A nanobody on the loop surface of a phospholipase D-like domain protein

The binder covers a patch built mostly from loops, where exposed tryptophans sit beside polar and acidic residues, with a short helical stretch at one edge. The target is a phospholipase D-like domain-containing protein from Bacillaceae, and the sequence used may be only one domain of it. The binder is a nanobody, a single antibody domain that makes its contacts largely through three loops, CDR1, CDR2 and CDR3. Both chains are numbered sequentially from their first residue, not by an antibody scheme.

Target sequence: MTPDKITSNFSTRKVDNTTHSININGTPVEIYFSSGDNAVGHLTELVKNEADINTYFSIFAWSDQALVDELKYKWEGSYNDLEGTLTGFDVKGVFDLSFWNQWWSASIEMRGETTSQTSTNNPNIRWANPAPVYVAQESRKLHSKTMLIDADTSSDPTVIVGSTNWSTNCNDINDENMLFIHDADITNQFVQEFNARYIQAGGTVN

Starting nanobody sequence: QVQLQESGGGLVQPGGSLRLSCAASGTIYGLDVAGWYRQAPGKERELVASIKDRDITRYAESVEGRFTISRDNVKNTLYLQMNSLKPEDTAMYYCRDDLEDSWGQGTQVTVSS

Here is the predicted structure of the unmutated complex.
Amino acid sequence: MTPDKITSNFSTRKVDNTTHSININGTPVEIYFSSGDNAVGHLTELVKNEADINTYFSIFAWSDQALVDELKYKWEGSYNDLEGTLTGFDVKGVFDLSFWNQWWSASIEMRGETTSQTSTNNPNIRWANPAPVYVAQESRKLHSKTMLIDADTSSDPTVIVGSTNWSTNCNDINDENMLFIHDADITNQFVQEFNARYIQAGGTVN
Amino acid sequence: QVQLQESGGGLVQPGGSLRLSCAASGTIYGLDVAGWYRQAPGKERELVASIKDRDITRYAESVEGRFTISRDNVKNTLYLQMNSLKPEDTAMYYCRDDLEDSWGQGTQVTVSS
């Protein structure tokens, strides 16, 4: 069987044979597989470079520090690449209960939780202004690994979905996937699901 | 499916040093969020040191400055260097893969003259 992979075109990189991007009926879709593709690193770069207005997420396990640091910079307005303070960047999220209270989980930082700190070797960095994140109160686990970027805006709405927890090992060695779908209509469908989960967890949407 | 095997425990005098090792095998994931826990007789198991993202660490206050957690990504092995050991460090030491909720069988550390 011949390979049927479609190498997506980034105009200056046609000869690079990049396997992560394709177009489906005019919709750009990026596809990452976890065995060596650095999907969580790409998500981190996407948040850094392309998240201008909001991020909304539903996540089972999130231990990756670089990703939470990028959201912190945008939330607290310390991100220098955007020239000055970003006032009004919106972060909303729902975590699964399994890791809600674990020191290594992004949920602890985002809630502004104080952790025991006695040295520079303790990485728990509290957000000075807690983000409105909640824990799912369903009787079943929340296994989602979903982020929406600039949802319900004209700023390239993007939905990220897949099987990959936001952690280093799930990024590096698992048979996992992560899709980046740059489409407003598809992102809006996921906004509806996010809003339902968020409200059920105790959050408020406008 | 994750198999964790601790080694390096033993008897040591106060002020001495030990290096614990935890070899991980049978894992699809390798160690990512992992740590060392200890349990002294009659006490509950407590966190000693933990590591995530291969190099971000957290320590219990009672061991900070004396113990160092580290990781060898090639060998898929987690280490705990224990210096300036005190009698209150006497315990069974366990390796844990926090994301897989997997535990080793433990290695005994005894600090006494």
């Amino acid at each position: 069987m011949t390979p049927d992979k479609i190498t997506s075109n980034f105009s200056t990189r046609k000869v690079d044979n990049t396997t992560h991007s394709i177009n489906i009926n005019g919709t750009p879709v990026e596809i990452y597989f976890s065995s060596g593709d650095n999907a969580v690193g790409h998500l981190t770069e996407l948040v850094k470079n392309e998240a201008d207005i909001n991020t909304y997420f539903s996540i089972f396990a999130w231990s990756d520090q670089a990703l939470v640091d990028e959201l912190k910079y945008k939330w607290e307005g310390s991100y220098n690449d955007l020239e000055g303070t970003l006032t009004g960047f919106d972060v909303k999220g729902v975590f699964d209960l399994s890791f809600w209270n674990q020191w290594w989980s992004a949920s602890i930082e985002m809630r502004g939780e104080t952790t025991s700190q006695t040295s520079t070797n303790n990485p728990n960095i509290r957000w000075a202004n807690p983000a409105p994140v909640y824990v799912a109160q369903e009787s079943r686990k929340l296994h989602s690994k979903t982020m929406l970027i600039d949802a319900d805006t004209s700023s390239d709405p993007t939905v990220i979905v897949g099987s990959t927890n936001w952690s280093t090992n799930c990024n590096d060695i698992n048979d996992e996937n992560m899709l980046f779908i740059h489409d407003a209509d598809i992102t809006n469908q996921f906004v509806q699901e996010f809003n339902a989960r968020y409200i059920q967890a105790g959050g408020t949407v406008n | 499916q994750v198999q964790l095997q601790e080694s390096g425990g033993g008897l040591v005098q106060p002020g001495g040093s030990l290096r614990l090792s935890c070899a991980a095998s049978g894992t699809i994931y390798g160690l990512d969020v992992a740590g060392w826990y200890r349990q002294a007789p009659g006490k509950e198991r407590e966190l000693v040191a933990s590591i995530k993202d291969r190099d971000i660490t957290r320590y219990a206050e009672s061991v900070e400055g004396r113990f160092t957690i580290s990781r060898d990504n090639v060998k898929n092995t987690l280490y705990l260097q224990m210096n300036s050991l005190k009698p209150e460090d006497t315990a069974m030491y366990y390796c844990r893969d926090d994301l897989e909720d997997s535990w080793g069988q433990g290695t005994q550390v005894t600090v006494s003259s």

All structures and effects described here come from a structure prediction model; nothing was measured.

In the starting design, CDR1 lies along the target's Thr168, Asn169 and Cys170. There the binder's Asp32 hydrogen-bonds to Ser167 and to the backbone of Thr168 and Asn169. CDR2 does the broadest work: Ser50, Lys52 and Arg58 meet the target's Trp103, Lys52 also reaches Ser63, Gln65 and Trp104, Asp53 bonds to Thr168 and the backbone of Gln65, and Arg54 forms a salt bridge with Asp172. Binder residues Val33 and Leu99 pack against Trp104. This design is the first baseline. Each design below alters the baseline of the moment, and a design replaces it only if it is predicted to be better.

The first design carried two neighboring CDR2 substitutions, K52L and D53L. Together they are predicted to be strongly harmful, and the baseline stayed. Lys52 had bonded to Gln65 and to the backbone of Ser63 and Trp104, while Asp53 had bonded to Thr168 and the backbone of Gln65. The model found no dependable placement for the variant. Leucine cannot form side-chain hydrogen bonds, which probably contributed, though the two losses cannot be separated.

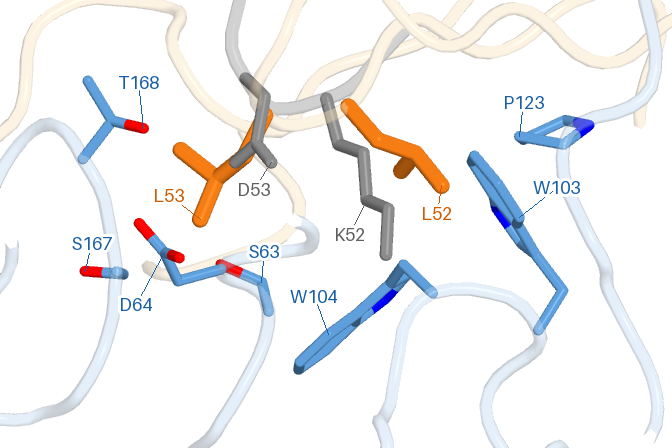
Close-up of K52L and D53L, with the variant laid onto the earlier design's pose, the old side chains gray, the new ones orange, and target residues Ser63, Asp64, Trp103, Trp104, Pro123, Ser167 and Thr168 blue. These views use one predicted model apiece and draw its polar contacts as dashes; the text goes by what most predictions agree on, which may be fewer bonds.

Next came L31T in CDR1 with S50T in CDR2. The predicted effect of the pair is negative, so the baseline was kept. Leu31 had made only slight contact with the target's Asn169, whereas Ser50 had hydrogen-bonded to Trp103 and packed against it. No reliable pose emerged for the variant. Threonine keeps serine's hydroxyl, so the old contacts alone do not explain the result.

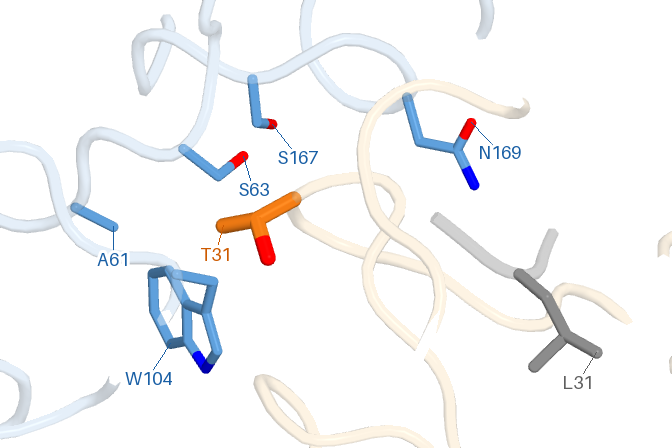
Close-up of L31T, with the variant laid onto the earlier design's pose and target residues Ala61, Ser63, Trp104, Ser167 and Asn169 drawn.

The following design combined R54S and I56T, both in CDR2. Computed binding goes down sharply, and the baseline did not change. Arg54 had paired with the target's Asp172, and Ile56 had packed on Gln65. Serine carries no charge to maintain that salt bridge, and threonine is less greasy than isoleucine; either loss may have mattered. The model was not confident in any new arrangement.

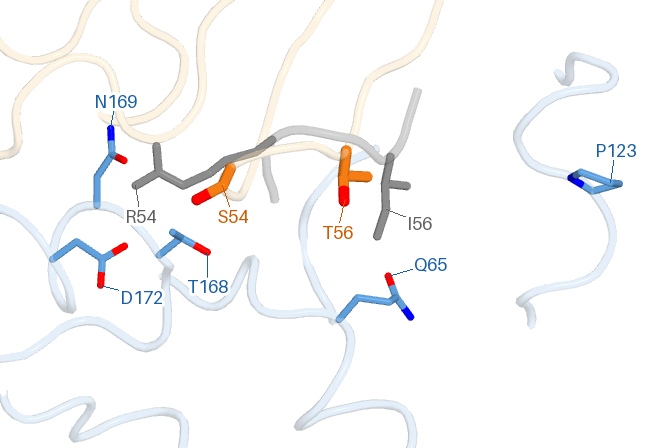
Close-up of I56T and R54S, with target residues Gln65, Pro123, Thr168, Asn169 and Asp172 drawn.

D32I in CDR1 was then paired with D98G in CDR3. This combination is computed to be very unfavorable, leaving the baseline in place. Asp32 had held Ser167 and the backbone of Thr168 and Asn169 through hydrogen bonds, while Asp98 had only grazed Trp103 and Trp104. Isoleucine cannot replace those polar contacts, a likely part of the problem, but no trustworthy pose was available to show what took their place.

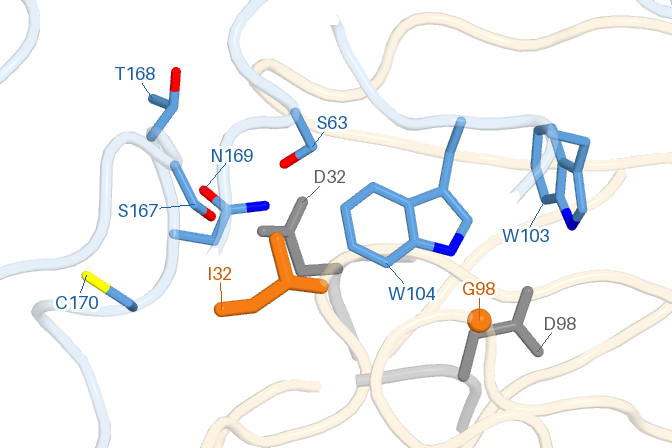
Close-up of D32I and D98G, with target residues Ser63, Trp103, Trp104, Ser167, Thr168, Asn169 and Cys170 drawn.

Position 32 changed again in D32E, this time alongside R54N in CDR2. The two are predicted to be harmful, and the baseline held. Glutamate keeps the negative charge of Asp32 but is longer, so charge alone does not seem to satisfy this spot. R54N also removed the positive partner of the target's Asp172. With the pose uncertain, the damage cannot be assigned to either substitution.

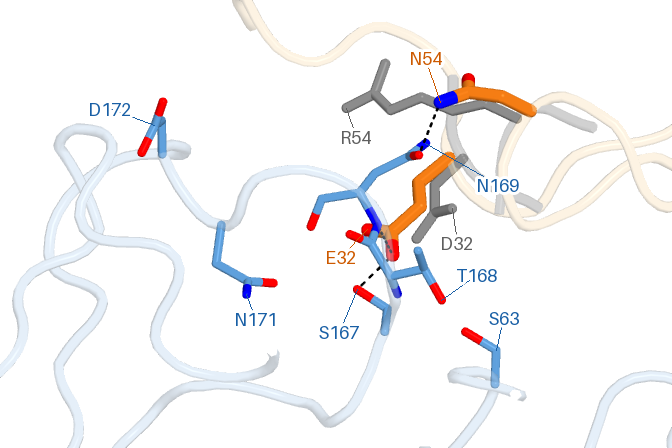
Close-up of D32E and R54N, with target residues Ser63, Ser167, Thr168, Asn169, Asn171 and Asp172 drawn.

D32S in CDR1 was joined by R58L in CDR2. The pair is predicted to be strongly helpful, and this design became the new baseline. Ser32 retained a hydrogen bond to the backbone of Thr168 but gave up the other contacts of Asp32. Leu58 still packed on the target's Trp103 and added Ser119 and Asn122, while the binder's Asp98 now packed on Trp104. An uncharged, greasy side chain probably suits the tryptophan at position 58, but the gain belongs to the pair.

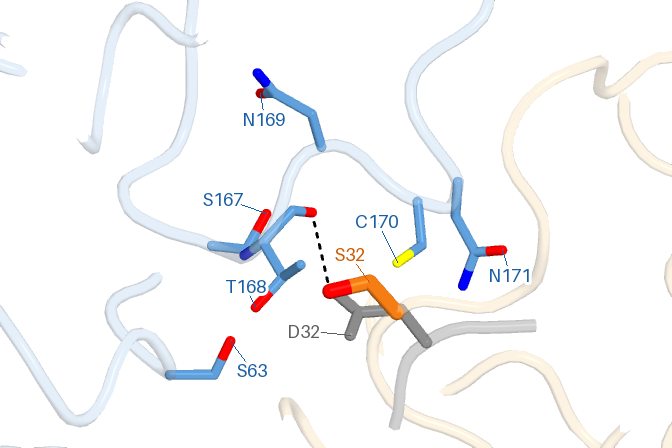
Close-up of D32S, with target residues Ser63, Ser167, Thr168, Asn169, Cys170 and Asn171 drawn.

From this baseline, I28K in CDR1 was tried with D98E in CDR3. Together they are predicted to be harmless, with little change either way, and the baseline stayed. Ile28 had packed on the target's Ile173; Lys28 instead formed a salt bridge with Glu176 and a backbone hydrogen bond to Asn174. Glu98 still packed on Trp104 but lost the hydrogen bond Asp98 had made there. The new charge pairing may have been offset by losses elsewhere, including the bonds from the binder's Asp53 to Thr168 and the backbone of Gln65.

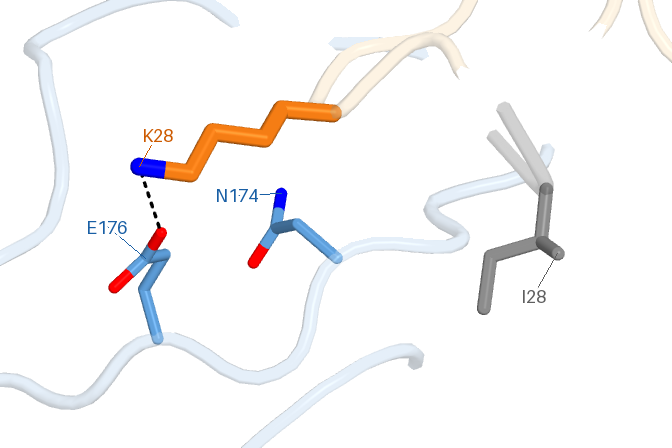
Close-up of I28K, with the old binder laid onto the new pose and target residues Asn174 and Glu176 drawn.

G30L and V33A then altered CDR1 together. Their predicted effect is negative, and the baseline was retained. Gly30 had shared a backbone-to-backbone hydrogen bond with the target's Asn171, and Leu30 found no lasting contact. Ala33 still packed on Trp104, though it is smaller than valine and offers less greasy surface. Either change could have contributed, despite new packing on Ile173 by the binder's Tyr29 and Leu31.

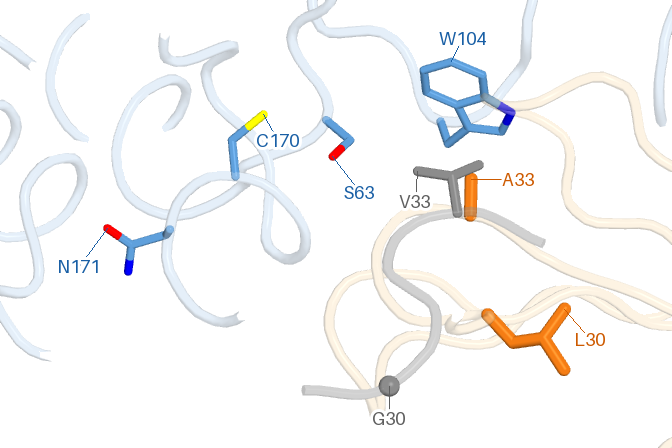
Close-up of V33A and G30L, with target residues Ser63, Trp104, Cys170 and Asn171 drawn.

Another CDR1 pair was L31T with V33I. Computed binding neither goes up nor down appreciably, so the baseline stayed. Residue 31 touched the target only lightly before and after, moving from Asn171 to Asn169. Ile33 kept the packing on Trp104 and added Ser63. Isoleucine is greasy like valine, which probably explains why the tryptophan contact survived.

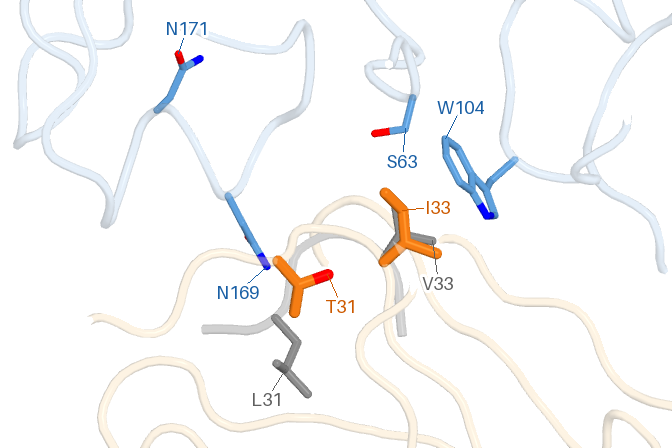
Close-up of V33I and L31T, with target residues Ser63, Trp104, Asn169 and Asn171 drawn.

T57G in CDR2 was combined with L99F in CDR3. The combination is computed to be unfavorable, and the baseline was unchanged. Thr57 had made light contacts with the target's Trp103, Asn121, Asn122 and Pro123, of which Gly57 kept only the first two. Phe99 held on to Trp104 and even added packing on Ala61. The listed contacts therefore do not account for the drop.

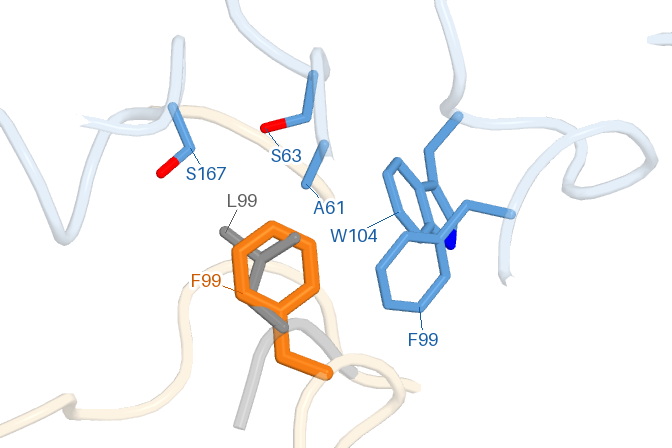
Close-up of L99F, with target residues Ala61, Ser63, Phe99, Trp104 and Ser167 drawn.

I51V and T57N, both in CDR2, came next. They are predicted to be harmless together, and the baseline remained. Val51 touched Trp103 as lightly as Ile51 had, consistent with the similar greasy character of the two residues. Asn57 kept slight contact with Trp103 and Asn121. The binder's Tyr59 lost its packing on Asn121, while Tyr29 gained hydrogen bonds to Glu176 and the backbone of Asn165.

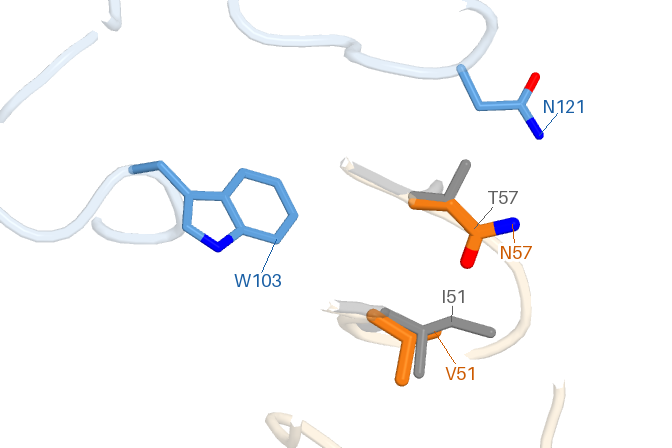
Close-up of T57N and I51V, with target residues Trp103 and Asn121 drawn.

The next design placed S32E in CDR1 with D98E in CDR3. The predicted effect is strongly negative, and the baseline stood. Ser32 had bonded to the backbone of Thr168; Glu32 instead bonded to Ser167 and packed on Asn169. Glu98 kept only glancing contact with Trp104, and the whole binder shifted. A salt bridge between the binder's Arg54 and the target's Asp172 returned, but did not rescue the design. The longer glutamate side chains may fit poorly, though the shift obscures which mattered more.

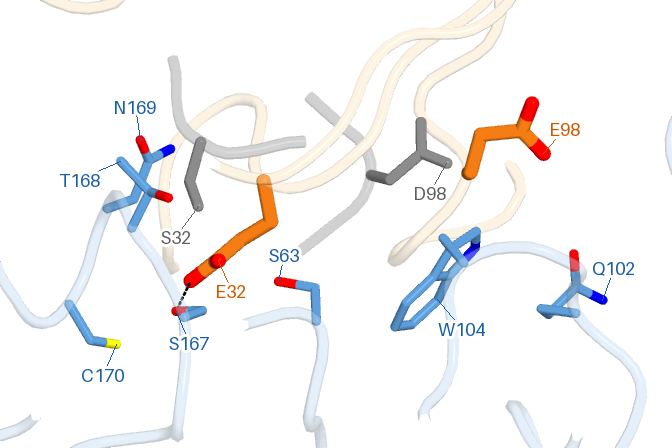
Close-up of S32E and D98E, with target residues Ser63, Gln102, Trp104, Ser167, Thr168, Asn169 and Cys170 drawn.

D53L in CDR2 was then tested with L99R in CDR3. Together they are predicted to be severely harmful, and the baseline was kept. Asp53 had hydrogen-bonded to Thr168 and the backbone of Gln65, despite sitting near the like-charged Asp64, and Leu99 had packed on Trp104. Leucine cannot make the polar contacts of aspartate, and arginine puts a charge where a greasy side chain had been. Both may have hurt; the model offered no firm pose to decide.

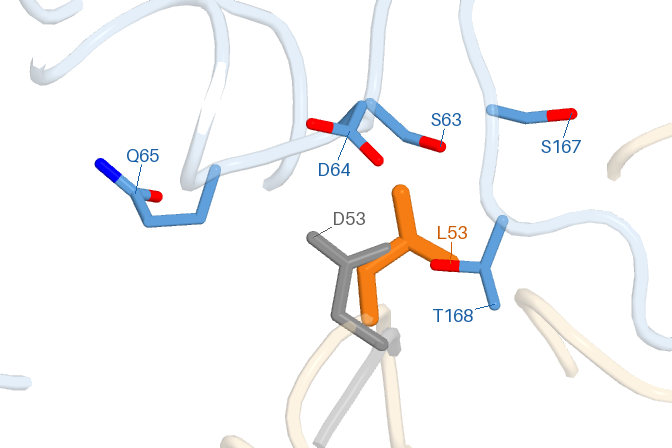
Close-up of D53L, with the variant laid onto the earlier design's pose and target residues Ser63, Asp64, Gln65, Ser167 and Thr168 drawn.

G30A in CDR1 was paired with Y59L in CDR2. The predicted effect is close to neutral, and the baseline stayed. Ala30 lost the backbone bond to Asn171 and only brushed Asn169. Leu59 lost Tyr59's backbone bonds to Ser119 and Asn121, packing on Ser119 instead. New contacts, among them a bond from the binder's Asn76 to Asn171, may have compensated.

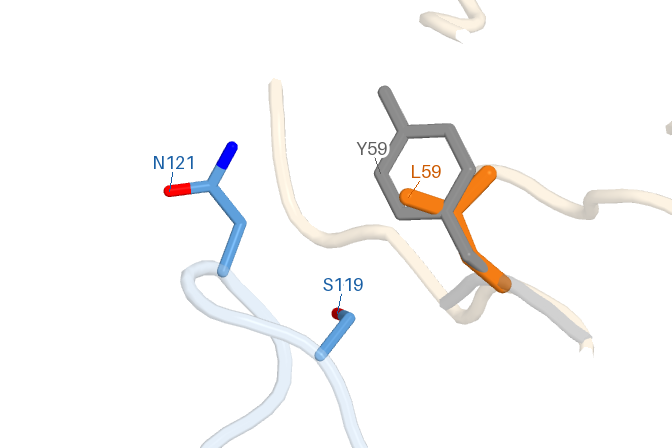
Close-up of Y59L, with target residues Ser119 and Asn121 drawn.

I28K returned, now with D101E in CDR3. The pair is predicted to be helpful, and this design became the baseline. Lys28 exchanged Ile28's packing on Ile173 for a salt bridge with the target's Glu176. Asp101 had made no stable contact, whereas Glu101 packed on Phe99 and formed a salt bridge with Lys141. Two pairings of opposite charge offer a plausible reason for the gain, but their shares cannot be separated.

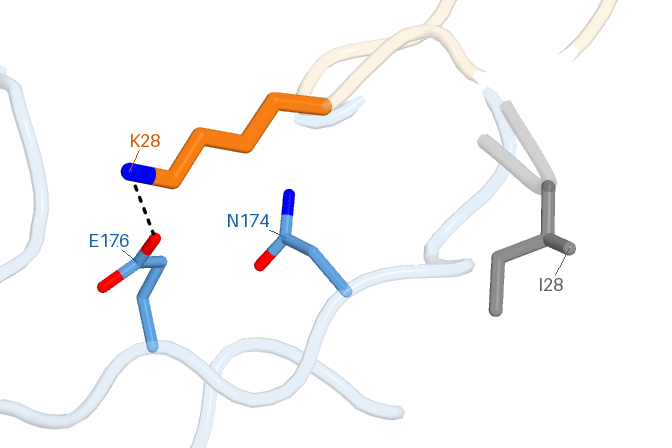
Close-up of I28K, with the old binder laid onto the new pose and target residues Asn174 and Glu176 drawn.

On this baseline, D53Y in CDR2 was joined by E101L in CDR3. Computed binding goes down sharply, and the baseline was not replaced. Asp53 had bonded to Ser63 and to Thr168, including its backbone, while Glu101 had bridged to Lys141 and packed on Phe99. Leucine cannot keep that salt bridge, and tyrosine is far bulkier than aspartate. Either may have contributed, and the model gave no convincing pose.

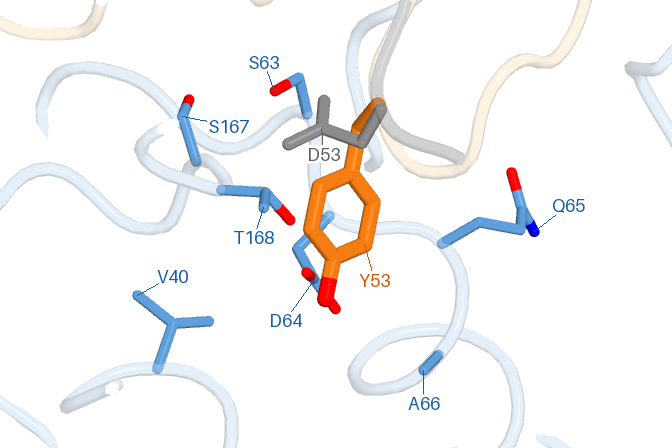
Close-up of D53Y, with the variant laid onto the earlier design's pose and target residues Val40, Ser63, Asp64, Gln65, Ala66, Ser167 and Thr168 drawn.

The best design overall therefore carries I28K, D32S, R58L and D101E. It is predicted to be far better than the starting nanobody, and its modelled interface is confident.

Best nanobody sequence: QVQLQESGGGLVQPGGSLRLSCAASGTKYGLSVAGWYRQAPGKERELVASIKDRDITLYAESVEGRFTISRDNVKNTLYLQMNSLKPEDTAMYYCRDDLEESWGQGTQVTVSS

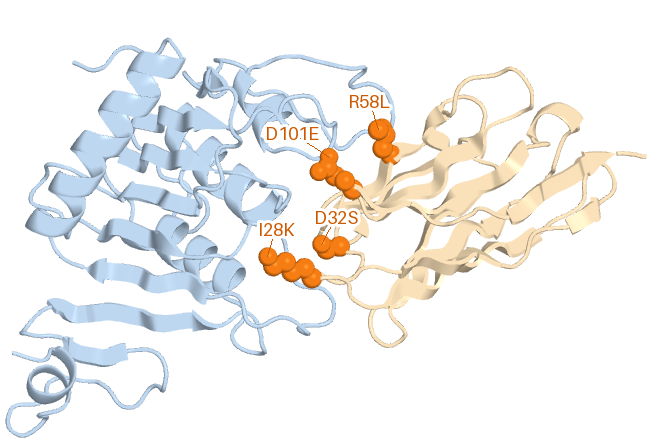
The whole final complex, with the target pale blue, the binder pale orange, and the side chains that differ from the start shown as orange spheres.

For this target, the predictions favor a binder that sets greasy side chains against the tryptophans and polar or charged ones around them. Val33, Leu58 and Leu99 supply the greasy contacts to Trp103 and Trp104. Isoleucine was tolerated at position 33, while designs with alanine there, or with phenylalanine or arginine at 99, fared worse alongside other changes. Ser50 and Lys52 add hydrogen bonds at the tryptophans, and the designs that altered them also lost ground.

At position 32, the predictions favor a small polar residue: serine was in the improved design, while every design with isoleucine or glutamate there did worse. Aspartate is favored at 53, since all three designs that replaced it, with leucine or tyrosine, fell sharply, though never as a lone substitution. Lysine at 28 and glutamate at 101 are favored together, facing the target's Glu176 and Lys141; lysine at 28 gave no clear gain when paired with D98E. Positions 31, 51 and 59 look more forgiving, as does 57 toward asparagine.

What the predictions advise against is removing polar side chains near Ser63, Gln65 and Thr168, lengthening residue 32 to glutamate, or putting a charge in place of Leu99. Because substitutions always came in pairs, these remain leanings, best checked one at a time and then by experiment.